The starting design was a 112-residue nanobody (VHH) that sat against a helical surface of a DUF3168 domain-containing protein from Parapedobacter. The structures and binding effects described here all came from a prediction model, and none was measured in a lab.

Target sequence: MRTTLDITEILYGLVNVPEVTAIISGSTYRDERPENSAVQDVVCTSTTVDNEPFQEGVGYVNIHDPGTMPNHVWFKTVTGIIVPILKSHYVRNDYSLLVTNAAGPIKQEKQQGYFMSIRVRLKLYYNN

Starting nanobody: EVQLVESGGGLVQAGGSLRLSCVASGINANLDTAAWYRQPPGNERDWVATIVESQTFYADSVKGRFTVSRDNAKNTLYLQMNSLEPEDTATYYCWDIDRDIWGQGTLVTVSS

A model of the two together, with the target as the first chain:
């Protein structure tokens, strides 16, 4: 049985690539970025895995900028790189992927900065 | 409608240089946020370089050898390629990130 950790790992592998990592000042992360990070980060997370008739779940690629104002050019650039990577419906022996939404920039409530959230749905296949 | 046309590709010996151009045409054509990608024969498309307004970024494999620049008056993006190697052989594509449009590509062949 595959879990939400597999979804996070798949997303991390897709976005932890040179064209993304070169243009952010921080890093790509699984699940969480450092508390009060003052740099630009990309965070991959997941929530739900259904087991019928194959495992299906929801993942997020969250793009963070620590500025006091939304940096629209930067957000558009980073999403403009990441979304086509995800939208390719990257199919391997063991998964397929659909981008369902991209929202933001949204002001963070408890720390300085803004983020965009790209929502994806993954179907996970068993390896045999 | 904006169109991108790459040019400047050709056959060159290892160690040589080429300059590629990507000309944007159409209403409000500009290349403020754009990238170069390349596709080696029989392989997937690889990232080469990105320009965001005045900042430039490069893949490790080309850093120090390739330089991206832009002439806003001509709506033209350039890729200066120096110290070319046989593994630089590929079709090179220009990408307007903001508009999500690609050019047709220009072939670069580096002979040993």
């Amino acid at each position: 049985m595959r879990t939400t950790l597999d979804i996070t790992e798949i997303l991390y592998g897709l976005v932890n690539v040179p064209e993304v990592t070169a243009i952010i000042s921080g890093s790509t992360y699984r699940d969480e970025r450092p508390e009060n990070s003052a740099v630009q980060d990309v965070v991959c997370t997941s929530t739900t895995v259904d087991n019928e008739p194959f495992q299906e779940g929801v993942g997020y690629v969250n793009i963070h900028d620590p500025g006091t104002m939304p940096n629209h050019v930067w957000f558009k650039t980073v999403t403009g790189i990441i979304v086509p990577i995800l939208k390719s419906h990257y199919v391997r022996n063991d998964y397929s992927l659909l981008v369902t939404n991209a929202a933001g920039p949204i002001k963070q409530e408890k720390q300085q900065g803004y983020f965009m959230s790209i929502r994806v749905r993954l179907k996970l296949y068993y390896n045999n | 409608e904006v169109q991108l046309v790459e040019s400047g590709g050709g056959l060159v010996q290892a160690g040589g240089s080429l300059r590629l151009s990507c000309v944007a045409s159409g209403i409000n054509a500009n290349l403020d946020t754009a990238a170069w990608y390349r596709q080696p024969p029989g392989n997937e498309r690889d990232w080469v370089a990105t320009i965001v307004e005045s900042q430039t970024f490069y893949a490790d494999s080309v850093k120090g050898r390739f330089t991206v620049s832009r002439d806003n008056a001509k709506n033209t993006l350039y890729l200066q390629m120096n110290s070319l190697e046989p593994e630089d052989t590929a079709t090179y594509y220009c990408w307007d990130i903001d508009r999500d449009i690609w050019g047709q590509g220009t072939l670069v062949t580096v002979s040993s």

Numbering runs sequentially along each chain, without an antibody scheme. On one side of the site, the binder's framework residue W47 lay against target P18, E19 and A22, while F57 of CDR2 covered target A22 and I23. On the other, E53 of CDR2 met target V73, and T33 of CDR1 met target T77. From CDR3, W95 rested on target G80, I81 and P84, I97 on G80 and I81, and D98 on K76.

Each variant was built on the best design so far, called the template. Substitutions are always in the binder.

## Variant 1: D100→S

For the binder carrying D100→S, the predicted association with the target was favored over the starting design. In CDR3, D100 had made no stable contact with the target, whereas the serine just grazed target P84. Framework residue Y37 also came into contact with target E19.

So light a touch seems too little to explain the gain. Removing a negative charge near a nonpolar proline may have helped the loop settle. This variant became the template.

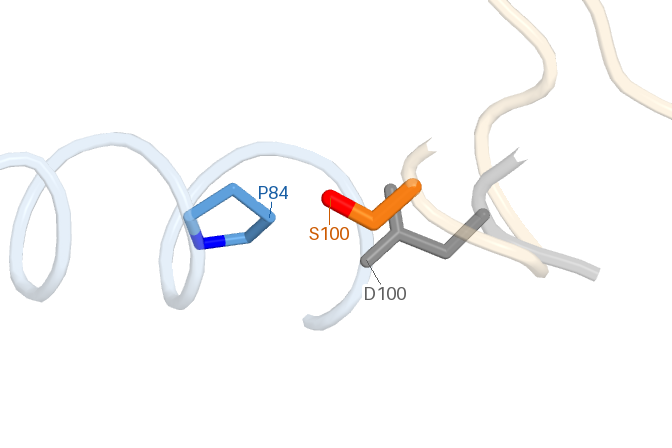
D100→S beside target P84, with the old side chain in gray, the new one in orange and the target in blue. In every panel, a dashed line is a polar contact in that particular model; some don't hold up in repeat predictions, and the text doesn't count them.

## Variant 2: E53→D/S100→D

Against the target, the E53→D/S100→D variant was predicted to perform far worse than the template. E53 had leaned on target V73 and S100 had brushed target P84, but the model could no longer place the binder with confidence.

The first substitution shortened an acidic side chain by a methylene, and the second undid the previous gain. This variant alone could not separate their effects.

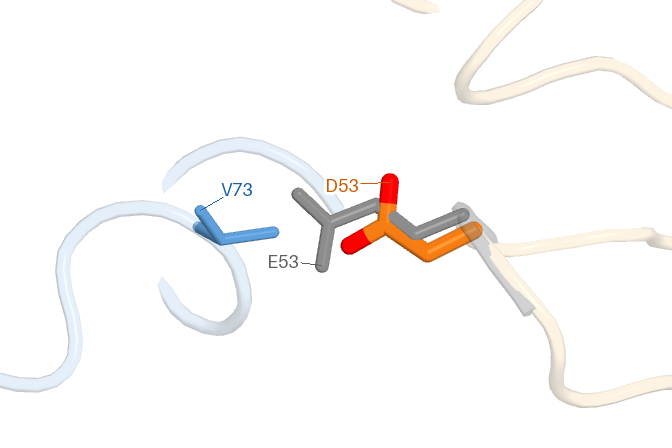
The E53→D substitution near target V73.

## Variant 3: V52→T

The binder was altered by V52→T, and its predicted grip on the target loosened. In the template, V52 of CDR2 sat against target T77. Threonine kept only a faint contact there, and neighboring E53 lost its contact with target V73.

Threonine has nearly the shape of valine, with a hydroxyl replacing a methyl. That suggested the spot preferred a nonpolar surface.

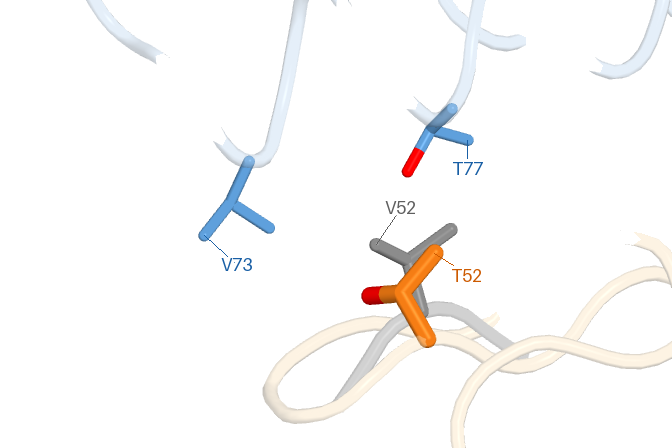
V52→T with target V73 and T77.

## Variant 4: F57→V/D98→S

With F57→V/D98→S, the modelled association was strongly disfavored relative to the template. F57 had rested on target I23 and D98 on target K76, and no reliable binding arrangement emerged without them.

Valine offers much less hydrophobic surface than a phenyl ring, while serine gives up a negative charge beside a lysine. Either change, or both, could have been responsible.

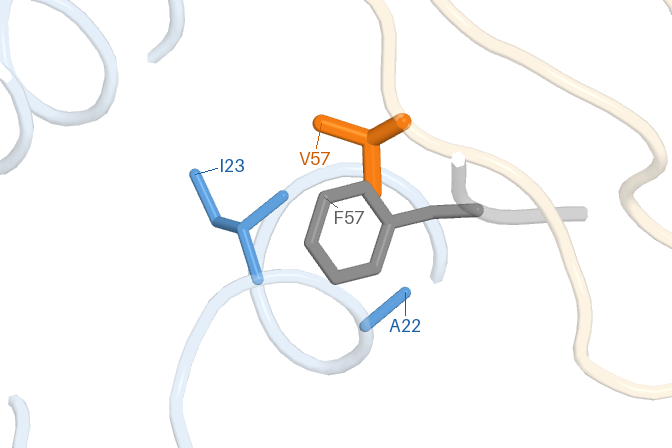
The F57→V substitution beside target A22 and I23.

## Variant 5: V52→Q

The V52→Q variant performed far worse than the template in the prediction. Where valine had contacted target T77, glutamine left the binder's position uncertain.

An amide is costly to bury without hydrogen-bond partners, and the nearby target residues V73 and W74 are largely nonpolar. Together with the threonine result, this pointed to polarity as the likely problem.

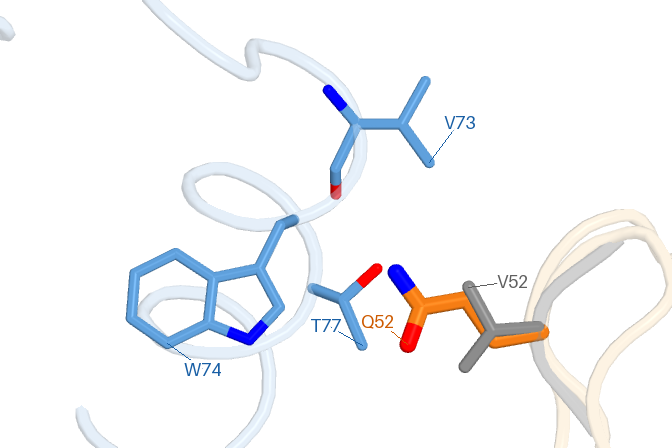
V52→Q laid onto the template's pose, near target V73, W74 and T77.

## Variant 6: E53→M

Changing the binder by E53→M left its predicted grip about as it was. Methionine lay against target V73 just as glutamate had. The contact between binder Y37 and target E19 disappeared, with no evident net cost.

A valine cannot pair with a charge, so the glutamate was probably contributing through its methylenes, which methionine also supplies. The template kept E53.

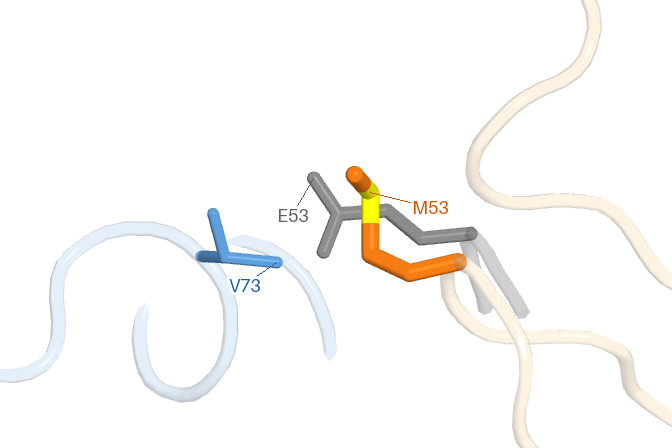
E53→M against target V73.

## Variant 7: I97→H

For the binder carrying I97→H, the computed association was heavily disfavored relative to the template. I97 of CDR3 had nestled against target G80 and I81, and the histidine version could not be docked convincingly.

A glycine in a helix leaves a shallow hollow that an aliphatic side chain can fill. A flat, polar imidazole was presumably a poor match for both that hollow and the adjacent isoleucine.

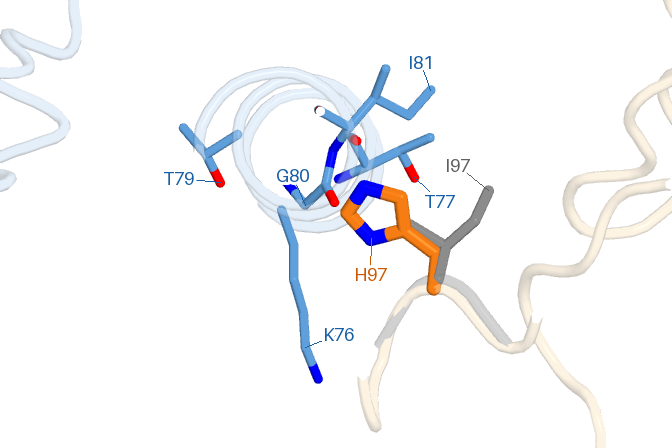
I97→H superimposed on the template's pose, among target K76, T77, T79, G80 and I81.

## Variant 8: E53→V

Against the target, the E53→V variant was predicted to perform on par with the template. The shorter valine only skimmed target V73, and binder Y37 again lost contact with target E19.

Position 53 thus seemed to need neither a charge nor the full reach of glutamate. With nothing gained, the template stayed the same.

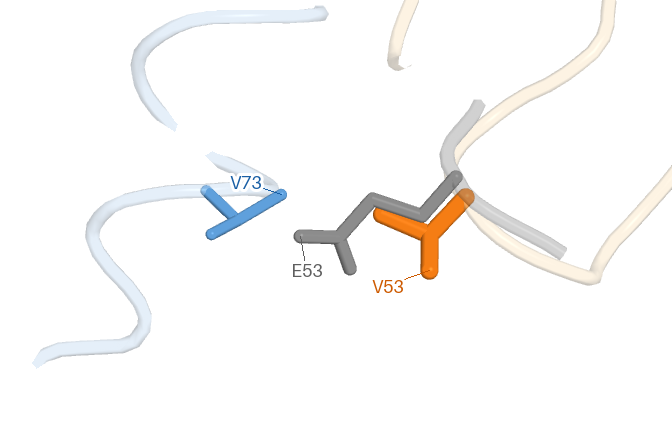
E53→V next to target V73.

## Variant 9: T33→A

The substitution T33→A loosened the binder's modelled grip. T33 in CDR1 had pressed against target T77, while alanine made no lasting contact with the target.

Alanine lacks both the hydroxyl and the terminal methyl of threonine, so it was probably too short to span the gap. Even this small contact appeared to matter.

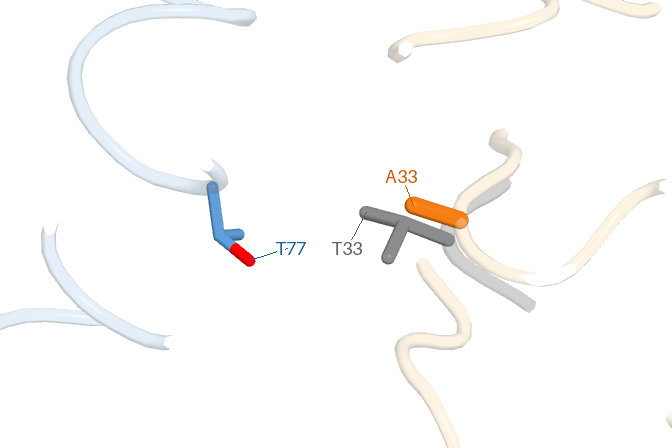
T33→A opposite target T77.

## Variant 10: E53→W

With E53→W, the predicted association was much less favorable than the template's. Glutamate had fitted against target V73, but with tryptophan the model found no dependable placement for the binder.

Methionine and valine had been tolerated, so hydrophobicity itself was an unlikely cause. The large, rigid indole more likely did not fit.

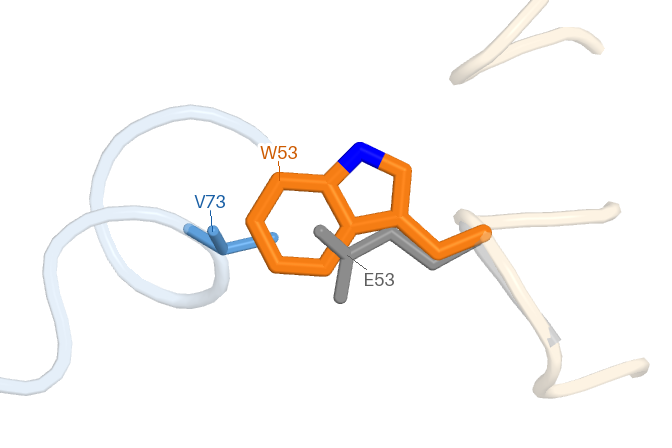
E53→W overlaid on the template's pose beside target V73.

## Variant 11: E53→D

The E53→D variant was computed to perform about as well as the template, which was retained. Aspartate reduced the contact with target V73 to a light touch, much as valine had.

This cast light on variant 2. Since E53→D was tolerated with S100 in place, the earlier collapse probably came from restoring D100, or from having both aspartates together.

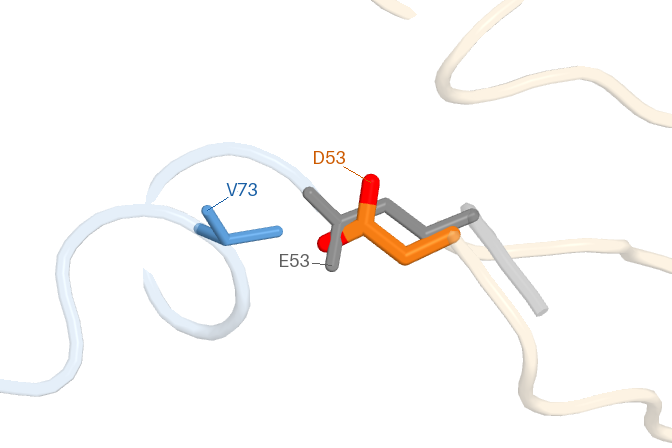
E53→D alongside target V73.

## Variant 12: F57→M

The binder was altered by F57→M, and its predicted grip loosened sharply. The phenyl ring had covered target I23, and methionine gave no trustworthy pose.

Methionine is hydrophobic and fairly large, so the position seemed to need something more specific, probably a broad, rigid ring. It also became plausible that losing F57 had been enough to undermine variant 4.

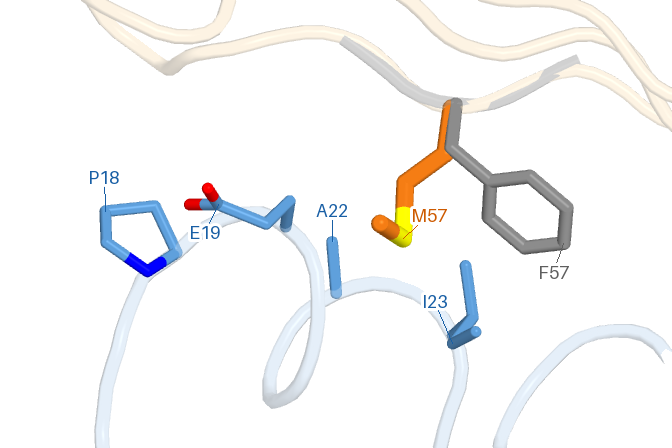
F57→M placed on the template's pose, facing target P18, E19, A22 and I23.

## Variant 13: D98→F

For the binder carrying D98→F, the predicted association was favored over the template. Aspartate had contacted only target K76. Phenylalanine kept that contact and extended to target T77.

An aspartate beside a lysine looks like a natural charge pair, but the modelled contact had been simple packing. Lysine also has a long aliphatic stem, and a ring lying along it and the neighboring threonine probably buried more nonpolar surface. This became the template, carrying D98→F/D100→S.

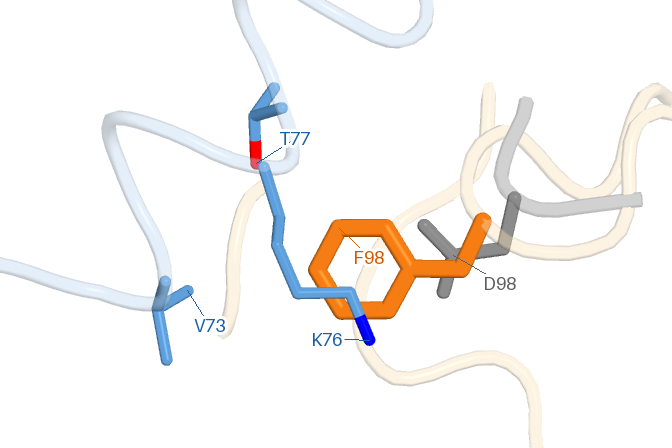
D98→F with target V73, K76 and T77.

## Variant 14: E53→S

Against the target, the E53→S variant was predicted to perform worse than the new template. Serine lost the contact with target V73 and formed no steady replacement.

Every tolerated residue at this position had at least brushed V73. Serine was apparently too small to do so.

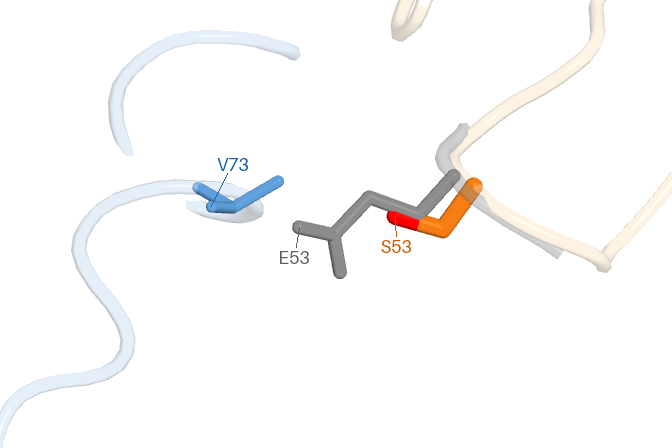
E53→S across from target V73.

## Variant 15: V52→M/S54→D

The binder was altered by V52→M/S54→D, and its modelled grip tightened. In the current template, V52 only grazed target V73 and T77. Methionine settled against both and also reached target W74. Position 54, also in CDR2, made no persistent target contact as either serine or aspartate.

A long, flexible, nonpolar side chain filling this patch would fit the poorer results with threonine and glutamine. However, neither substitution was tested alone, and D54 could have contributed through loop shape or overall charge. Both were carried into the template.

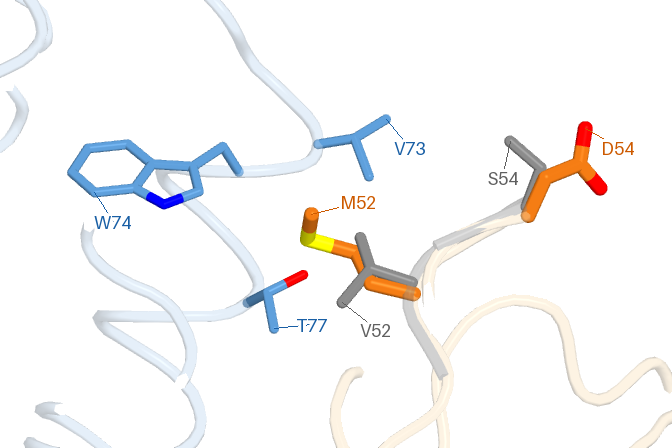
V52→M/S54→D near target V73, W74 and T77.

## Variant 16: I97→K

With I97→K, the computed association was strongly disfavored relative to the template. I97 had by now been in contact with target T77 as well as G80 and I81, and lysine left the binding mode unresolved.

Lysine would bring a positive charge into a mostly nonpolar spot with no obvious acidic partner. As with histidine, the likely cost was replacing a snug hydrophobic side chain with one that prefers water.

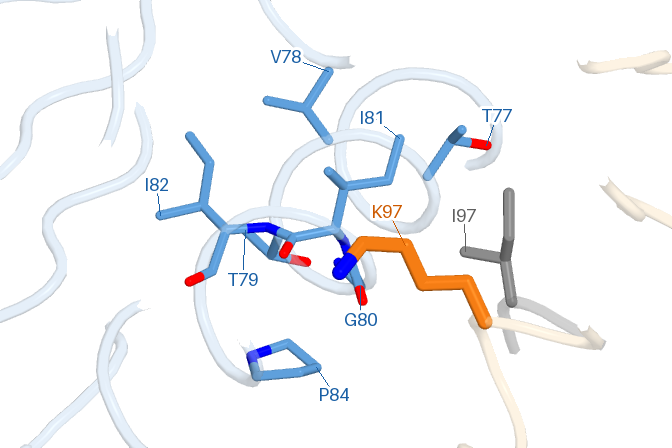
I97→K mapped onto the template's pose, along the target helix that includes T77, G80, I81 and P84.

## The resulting design

The best design overall was variant 15, carrying V52→M/S54→D/D98→F/D100→S relative to the start. It was predicted to bind far better than the starting nanobody, and its interface was modelled with confidence. That interface included a hydrogen bond from binder Y37 to target E19.

Final sequence: EVQLVESGGGLVQAGGSLRLSCVASGINANLDTAAWYRQPPGNERDWVATIMEDQTFYADSVKGRFTVSRDNAKNTLYLQMNSLEPEDTATYYCWDIFRSIWGQGTLVTVSS

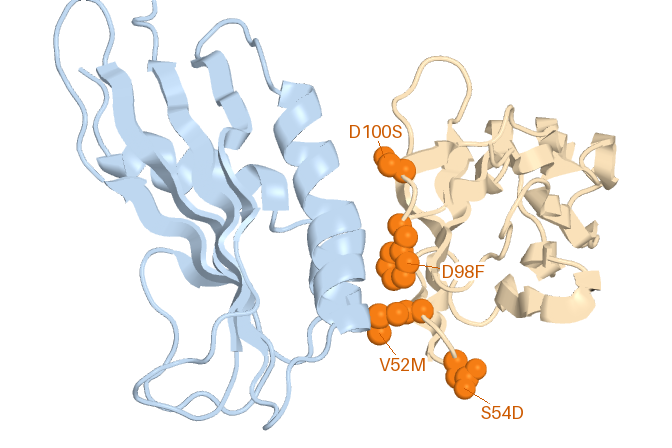
The whole final complex, with the target in pale blue, the binder in pale orange and the side chains that differ from the start as orange spheres.

## What this target wants

The predictions favored close, mostly nonpolar packing across both sides of the helical site. On the side formed by target P18, E19, A22 and I23, they favored keeping the aromatic F57, for which even methionine was no substitute. Binder W47 lay there too, and W95 covered target I81 and P84, though neither tryptophan was varied.

Along the helix running from target V73 to P84, the model favored isoleucine at binder position 97 over G80 and I81, phenylalanine at 98 against K76 and T77, and threonine at 33 against T77. Position 52 did best as methionine reaching V73, W74 and T77, in a design that also carried D54. Position 53 accepted a medium-sized side chain, acidic or nonpolar, that touched V73, and position 100 did better as serine than as aspartate.

The changes to avoid, by these predictions, were polar side chains at 52, polar or charged ones at 97, loss of the ring at 57, trimming 33 to alanine, a very small or very bulky residue at 53, and a return to aspartate at 100.